# Reshaping an antibody interface on a Bacteroidota dehydratase

The target is a putative pterin-4-alpha-carbinolamine dehydratase from Bacteroidota, or possibly one domain of it: MKPVLTDSELHLAIPTLKAWKIENDHLVKHFRFDDFSEAFAFMSRVALLSEKLNHHAHWLAVYNKVSLSLQTHEAGGITEKDLEFARMVDDFAD

The starting binder is an antibody Fv with heavy (HC) and light (LC) chains: VH: EVQLVESGGGLVQPGGSLRLSCAASGYTFKSYLMHWVRQAPGKGLEWIGGIVARNGETIFSPKFKGRFTISADTSKNTAYLQMNSLRAEDTAVYYCARGLIALLFEYWGQGTLVTVSS VL: DIQMTQSPSSLSASVGDRVTITCRASSSDKDITVHWYQQKPGKAPKLLIYSASTLESGVPSRFSGSRSGTDFTLTISSLQPEDFATYYCQQSSDTATFGQGTKVEIK

Co-folded model of the target and the binder:
Amino acid sequence: MKPVLTDSELHLAIPTLKAWKIENDHLVKHFRFDDFSEAFAFMSRVALLSEKLNHHAHWLAVYNKVSLSLQTHEAGGITEKDLEFARMVDDFAD
Amino acid sequence: EVQLVESGGGLVQPGGSLRLSCAASGYTFKSYLMHWVRQAPGKGLEWIGGIVARNGETIFSPKFKGRFTISADTSKNTAYLQMNSLRAEDTAVYYCARGLIALLFEYWGQGTLVTVSS
Amino acid sequence: DIQMTQSPSSLSASVGDRVTITCRASSSDKDITVHWYQQKPGKAPKLLIYSASTLESGVPSRFSGSRSGTDFTLTISSLQPEDFATYYCQQSSDTATFGQGTKVEIK
């Protein structure tokens, strides 16, 4: 099981991510798209990533807005698995 | 696969300058810290500092703050270590290193030797 | 400033022996953890254990790490010929600091 990251590790990692923040022991990012079709396409890519990594985010979608909230449930906090997930999501925009 | 390749090492006189390069491949360069670590011959490892390529922010060991400059060129996936006013004690193998966790050095280059000698 | 005092500086052991290497952090005031590296002559260091006790992928299970307060331990349960190397601990907080190293020689 991957270890929960220390506060120092999290604070040093945040600047390497594209606008992710720490909220309630979760790594959180909010996305806005032109319309529902683009939001759904994004959610579809997130779903495929989740299957590939066997790691799943909490997500909420309203029309053109998607929020992702990442944590490693079995560890009870943010781990390197959450960082890997976030980095790969950031790569979608690139 | 992640690969790091240092270059730019060599012989330099005391008081001289040298710029080392670390060419990175196999991952998204902007998404990780890149670090410089050195090892004097027969001695232990010393962390110099690191850079976030995404925004150019640097962190340094207190020992090296103000002595060296770290920079990155995201168009070339390359980090640099600029060393000025070099002294004999700066003779070392210089490595670049990267990892998933900010101050964890999971991937290392092969190192480049810098010799500071009259 | 967090300093890491690593002991012993060197040791000799036979194949099959249990080897223990210790690092002590100079302070517990910060949220720190420790990583362990192996370095063979002429090569870059190789990560063995991170976050005190997590084994890096591909590292043999004879390597383990533990923590008690500011004391961190690397253990090799049954030393193999390929384990001849120098081992370093490295504290991770808002800075990184390495111990001075432990050279392990096979008799």

The site is mostly helical. Target Leu12, Pro15 and Thr16 offer a largely nonpolar patch, Glu80, Arg87 and Asp91 supply charge, and an N-terminal loop presents Lys2 and Pro3. Numbering is sequential along each chain, and antibody residues are marked HC or LC. Every structure and binding outcome here is computed, not measured.

## HC CDR3 and its surroundings

The starting design is the current lead, and the first candidate adds HC I101V + LC S93Y. HC Ile101 rests against target Leu5 and Glu9, while LC Ser93, in CDR3, grazes Ser8 and Leu12. Introduce the pair and what you get is a large decline in predicted binding. The complex cannot be modeled reliably, and neither swap can be blamed alone.

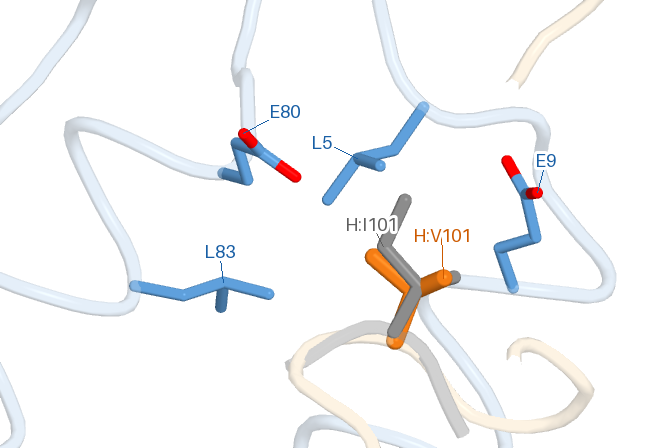
HC I101V near target Leu5, Glu9, Glu80 and Leu83, with the old side chain gray, the new one orange and target residues blue. In every panel, a dashed line is a polar contact in that particular model; the discussion ignores those that don't recur across predictions.

HC L103F replaces a CDR3 leucine that lies against target Leu12. The swap is worth a look, because it severely impairs predicted binding. No dependable pose emerges, but a rigid aromatic ring may be too bulky for this leucine-to-leucine contact.

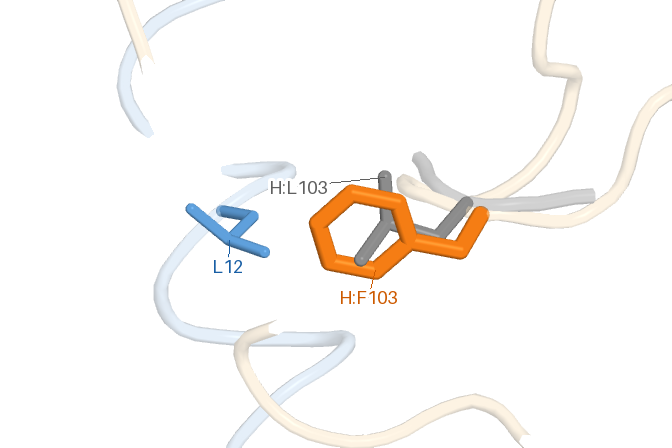
HC L103F beside target Leu12.

## The LC framework and the HC loops

LC Y50T changes a framework tyrosine that hydrogen-bonds to target Lys2 and Glu80 and packs against Pro3 and Glu80. In this mutant, predicted binding is greatly diminished. Threonine holds no steady contact, and HC Arg54 and LC Thr54 lose their packing on target Lys18 and Pro3, respectively. Threonine keeps a hydroxyl but probably lacks the ring's reach and surface.

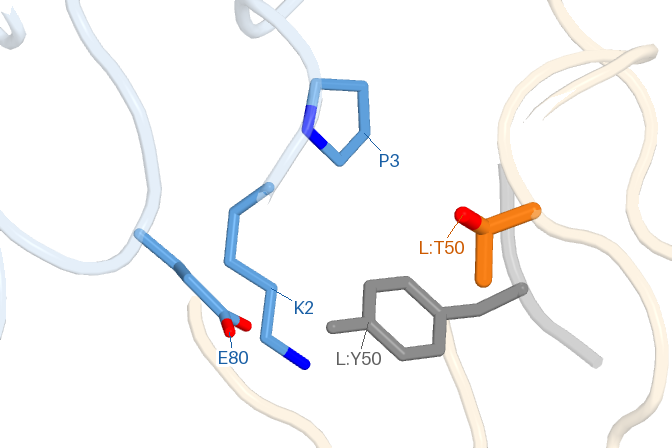
LC Y50T with target Lys2, Pro3 and Glu80.

HC N55L alters a CDR2 asparagine that only brushes target Pro15. Introduce it and you get a steep decline in predicted binding. The antibody's placement becomes uncertain, and so faint a contact does not explain why. Asparagine may help shape the loop.

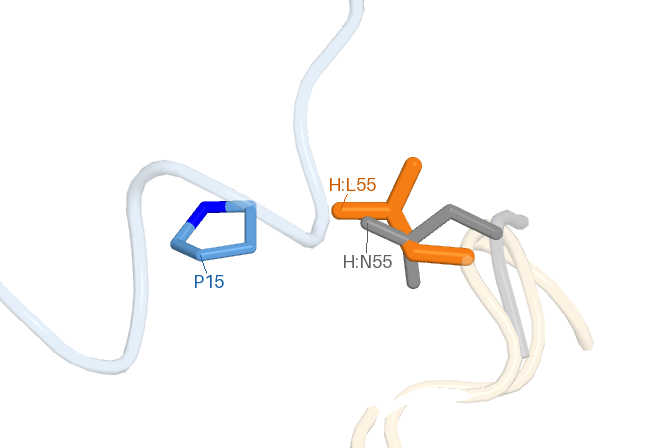
HC N55L beside target Pro15.

HC Y32E + HC I101A changes the CDR1 tyrosine lying against target Arg87 and the isoleucine on Leu5 and Glu9. The pair deserves a look, because it sharply impairs predicted binding. There is no trustworthy pose to inspect. Glutamate could in principle pair with arginine, but both swaps remove packing surface, and either could be responsible.

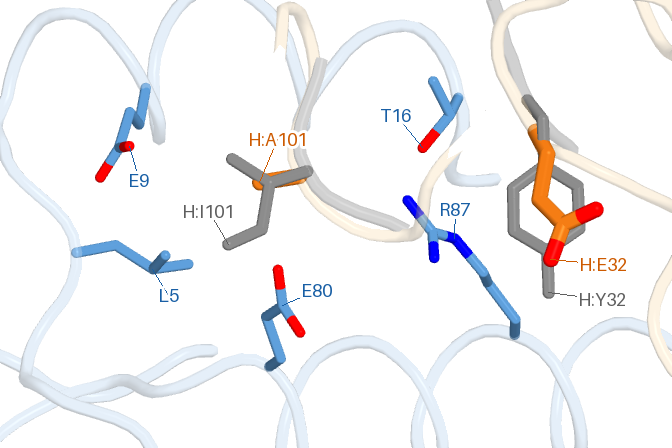
HC Y32E + HC I101A with target Leu5, Glu9, Thr16, Glu80 and Arg87.

HC G99A adds a methyl group at a CDR3 position with no steady target contact. The mutant's predicted binding is enhanced, and it becomes the current lead. Alanine makes no steady contact either, but HC Leu33 now packs against target Leu12, and HC Ala102 against Glu9. Being less flexible than glycine, it may settle the loop in a useful shape.

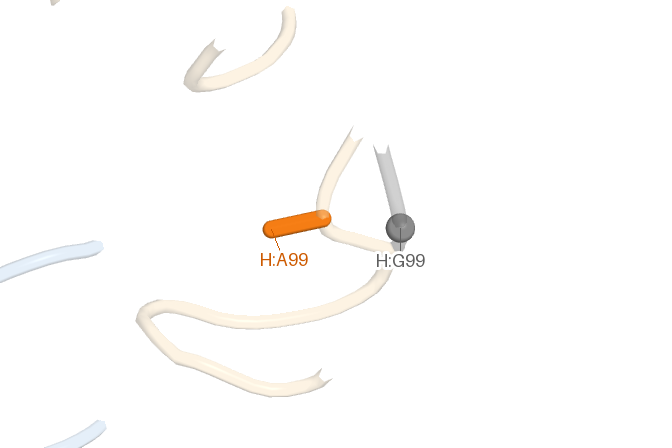
HC G99A, with no target residue close enough to draw.

HC L33E + LC Y50H replaces the CDR1 leucine touching target Leu12 and Thr16, along with the tyrosine bonded to Lys2 and Glu80. Introduce both and the result is a large drop in predicted binding, with no reliable pose. Burying a carboxylate on a nonpolar patch may be costly, and histidine may not reach the tyrosine's partners, but the effects cannot be separated.

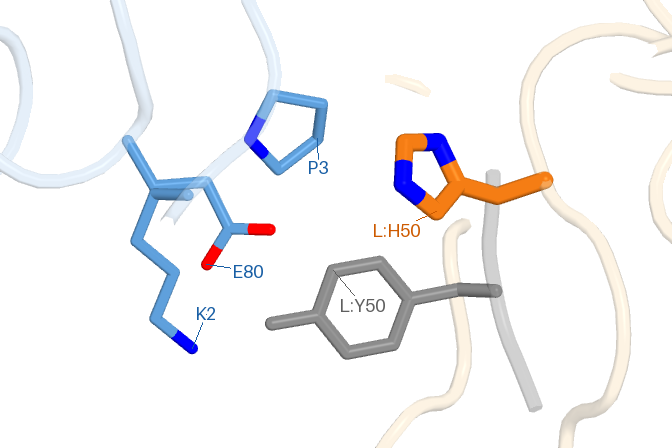
LC Y50H with target Lys2, Pro3 and Glu80.

## The acidic edges

LC D31E lengthens a CDR1 aspartate that touches target Thr6 and hydrogen-bonds to the backbone of Asp7, close to that residue's negative charge. This swap is instructive because it hardly moves predicted binding, and it is not kept. Glutamate retains the Thr6 contact and the charge conflict but loses the hydrogen bond, suggesting that the bond contributes little.

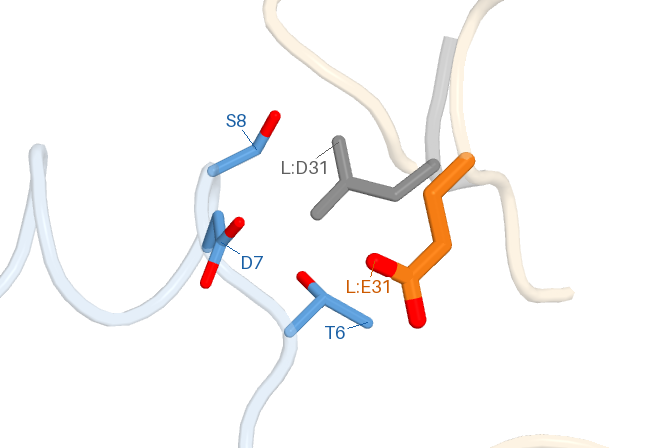
LC D31E with target Thr6, Asp7 and Ser8.

HC T28R replaces a CDR1 threonine hydrogen-bonded to target Asp91. In the mutant, predicted binding is roughly preserved, so the current lead stays. Arginine packs against Asp91 and forms a salt bridge with it, while HC Arg54 loses its packing on target Leu17. A salt bridge at the edge may barely repay the cost of shedding water and ordering a long side chain.

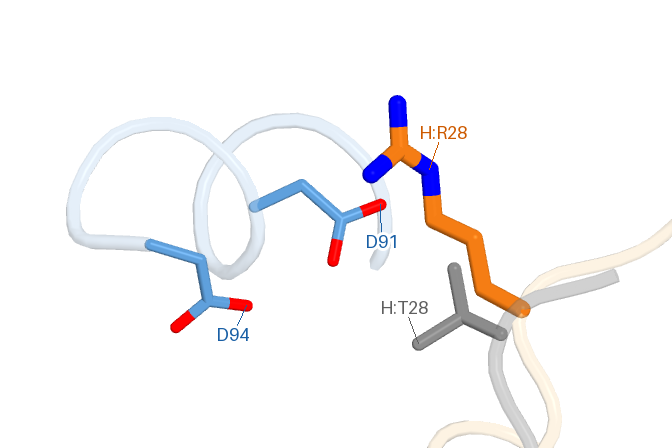
HC T28R with target Asp91 and Asp94.

## Around target Glu9 and Glu80

HC I101V now comes alone, trimming an isoleucine that contacts target Leu5, Glu9 and Glu80 in the current lead. Introduce it and what you get is an improvement in predicted binding, so it is carried forward with HC G99A. Valine keeps Leu5 and trades the two glutamates for Leu83, plausibly a better nonpolar match. This casts suspicion on LC S93Y in the first candidate, although that design also lacked HC G99A.

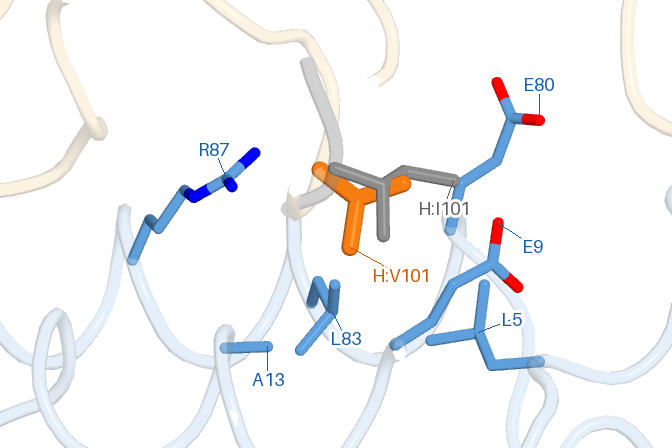
HC I101V among target Leu5, Glu9, Ala13, Glu80, Leu83 and Arg87.

LC D31K + LC T33V reverses the charge of the aspartate contacting target Thr6 and Asp7, and changes a CDR1 threonine that skims Glu9. The pair is notable because it leaves predicted binding about level, and it is set aside. Lysine finds no steady partner, and valine only grazes Thr6 and Glu9. LC Ser93 gains a backbone hydrogen bond to target Ser8, perhaps offset as HC Thr28 and HC Leu103 lose packing on Asp91 and Leu12.

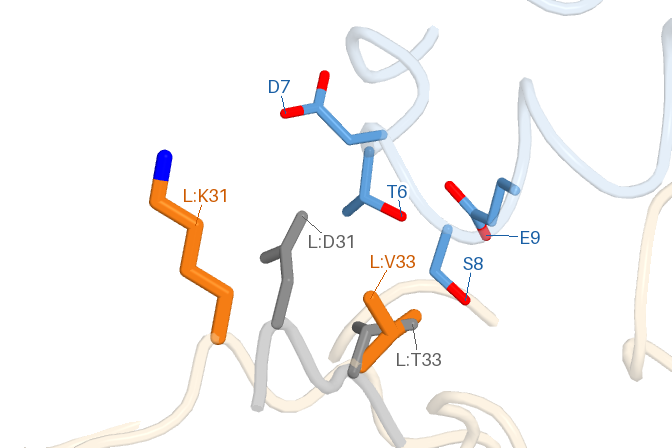
LC D31K + LC T33V with target Thr6, Asp7, Ser8 and Glu9.

HC L100V + LC T54I alters two contact residues. HC Leu100, in CDR3, leans on target Glu80 and makes a backbone hydrogen bond to Arg87, while LC Thr54, in CDR2, rests on Pro3. This mutant's predicted binding is greatly diminished. Isoleucine still meets Pro3, but valine gives up both of the leucine's interactions and merely brushes Arg87. Elsewhere, contacts with target Thr16 and Glu9 are gained, and some with Leu12, Leu83 and Asp91 are lost. The shorter, beta-branched valine is the likelier culprit, though it is not tested alone.

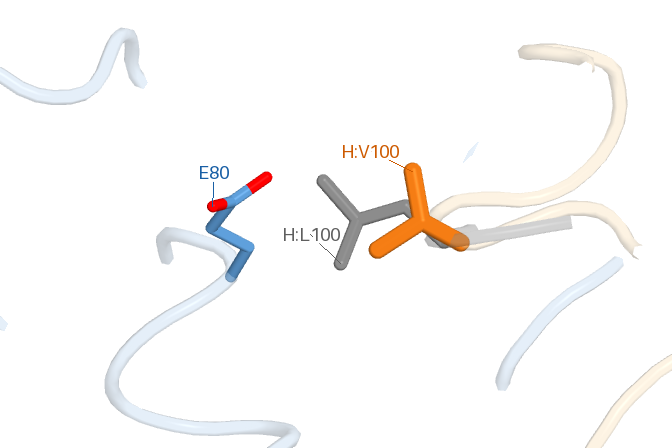
HC L100V beside target Glu80.

## Along the target from Pro3 to Lys18

HC V52I + LC D94L enlarges a CDR2 valine on target Pro15 and Thr16, and replaces a CDR3 aspartate that scarcely reaches Ser8. Introduce the two and you get improved predicted binding, making this the current lead. Isoleucine keeps the same partners, while leucine packs against target Ser8, His11 and Leu12. Other HC contacts with Thr16 and Glu9 appear, though HC Thr28 and HC Leu33 lose packing on Asp91 and Leu12. The leucine's nonpolar coverage of the helix is a plausible reason, but the credit belongs to the pair.

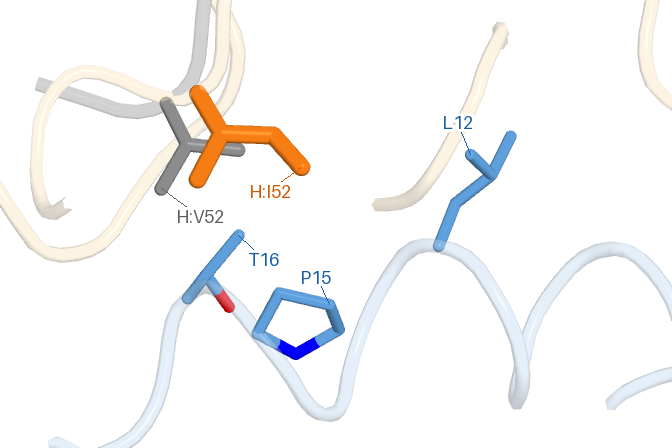
HC V52I with target Leu12, Pro15 and Thr16.

LC T54K puts a positive charge in place of the threonine on target Pro3. It is worth a look, because it impairs predicted binding. Lysine still touches Pro3, but LC Tyr50 loses its hydrogen bond and packing with target Glu80, and HC Val101 loses Glu9. The long, charged side chain may disturb the neighboring tyrosine's fit.

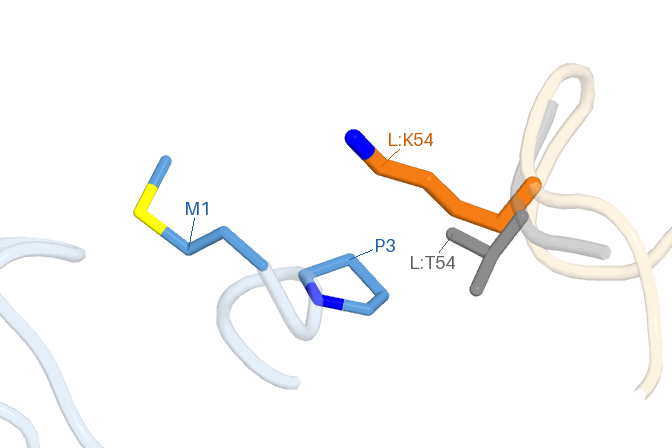
LC T54K with target Met1 and Pro3.

HC R54Y + LC H35Y brings in two tyrosines. HC Arg54, in CDR2, hydrogen-bonds to the backbone of target Thr16 and lies along Thr16, Leu17 and the like-charged Lys18. LC His35, in CDR1, just reaches Glu9. In this mutant, predicted binding is sharply diminished. HC Tyr54 bonds to the backbones of Pro15 and Leu17 but packs only on Thr16, and LC Tyr35 bonds to Glu9. LC CDR1 gains packing on Thr6 and Asp7, yet HC Thr28 and HC Ser31 lose hydrogen bonds to Asp91 and Thr16, and HC Leu100 leaves Glu80. One or both rings may shift the antibody enough to outweigh the new bonds.

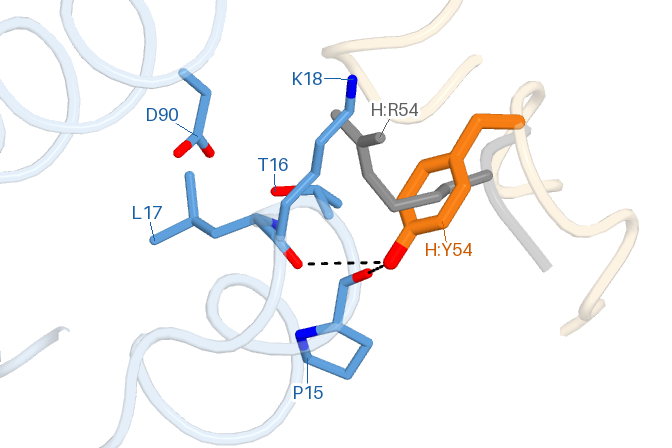
HC R54Y with target Pro15, Thr16, Leu17, Lys18 and Asp90.

## The whole interface

The best design carries HC V52I + HC G99A + HC I101V + LC D94L and is predicted to bind far better than the start, with a confidently modeled interface.

Its sequence is: VH: EVQLVESGGGLVQPGGSLRLSCAASGYTFKSYLMHWVRQAPGKGLEWIGGIIARNGETIFSPKFKGRFTISADTSKNTAYLQMNSLRAEDTAVYYCARALVALLFEYWGQGTLVTVSS VL: DIQMTQSPSSLSASVGDRVTITCRASSSDKDITVHWYQQKPGKAPKLLIYSASTLESGVPSRFSGSRSGTDFTLTISSLQPEDFATYYCQQSSLTATFGQGTKVEIK

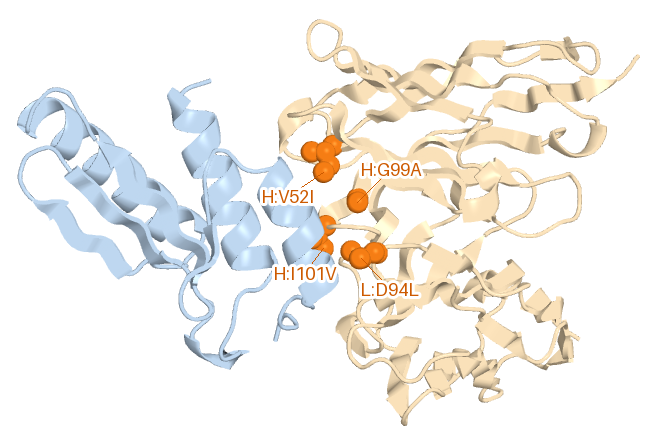
The final complex, with the target pale blue, the antibody pale orange and side chains that differ from the start as orange spheres.

The predictions favor closely fitted aliphatic side chains at the center: HC Val101 against target Leu83, HC Ile52 against Pro15 and Thr16, and HC Ile59, HC Ala102, HC Leu103 and LC Leu94 around Leu12. Behind these contacts, they prefer alanine to glycine at HC 99.

Around that center, they favor keeping LC Tyr50, whose ring and hydroxyl engage target Lys2, Pro3 and Glu80. HC Tyr32 and HC Leu100 at Arg87, and HC Leu33 and HC Arg54 at Thr16, also look worth keeping, although each is changed only as part of a pair.

The models argue against an aromatic ring at HC 103, leucine at HC 55, a short side chain at LC 50 and lysine at LC 54. Matching the target's acidic edges with positive charge at HC 28 or LC 31 is tolerated but brings no clear predicted gain. Overall, the predictions favor modest refinements of nonpolar fit that leave the surrounding hydrogen bonds in place.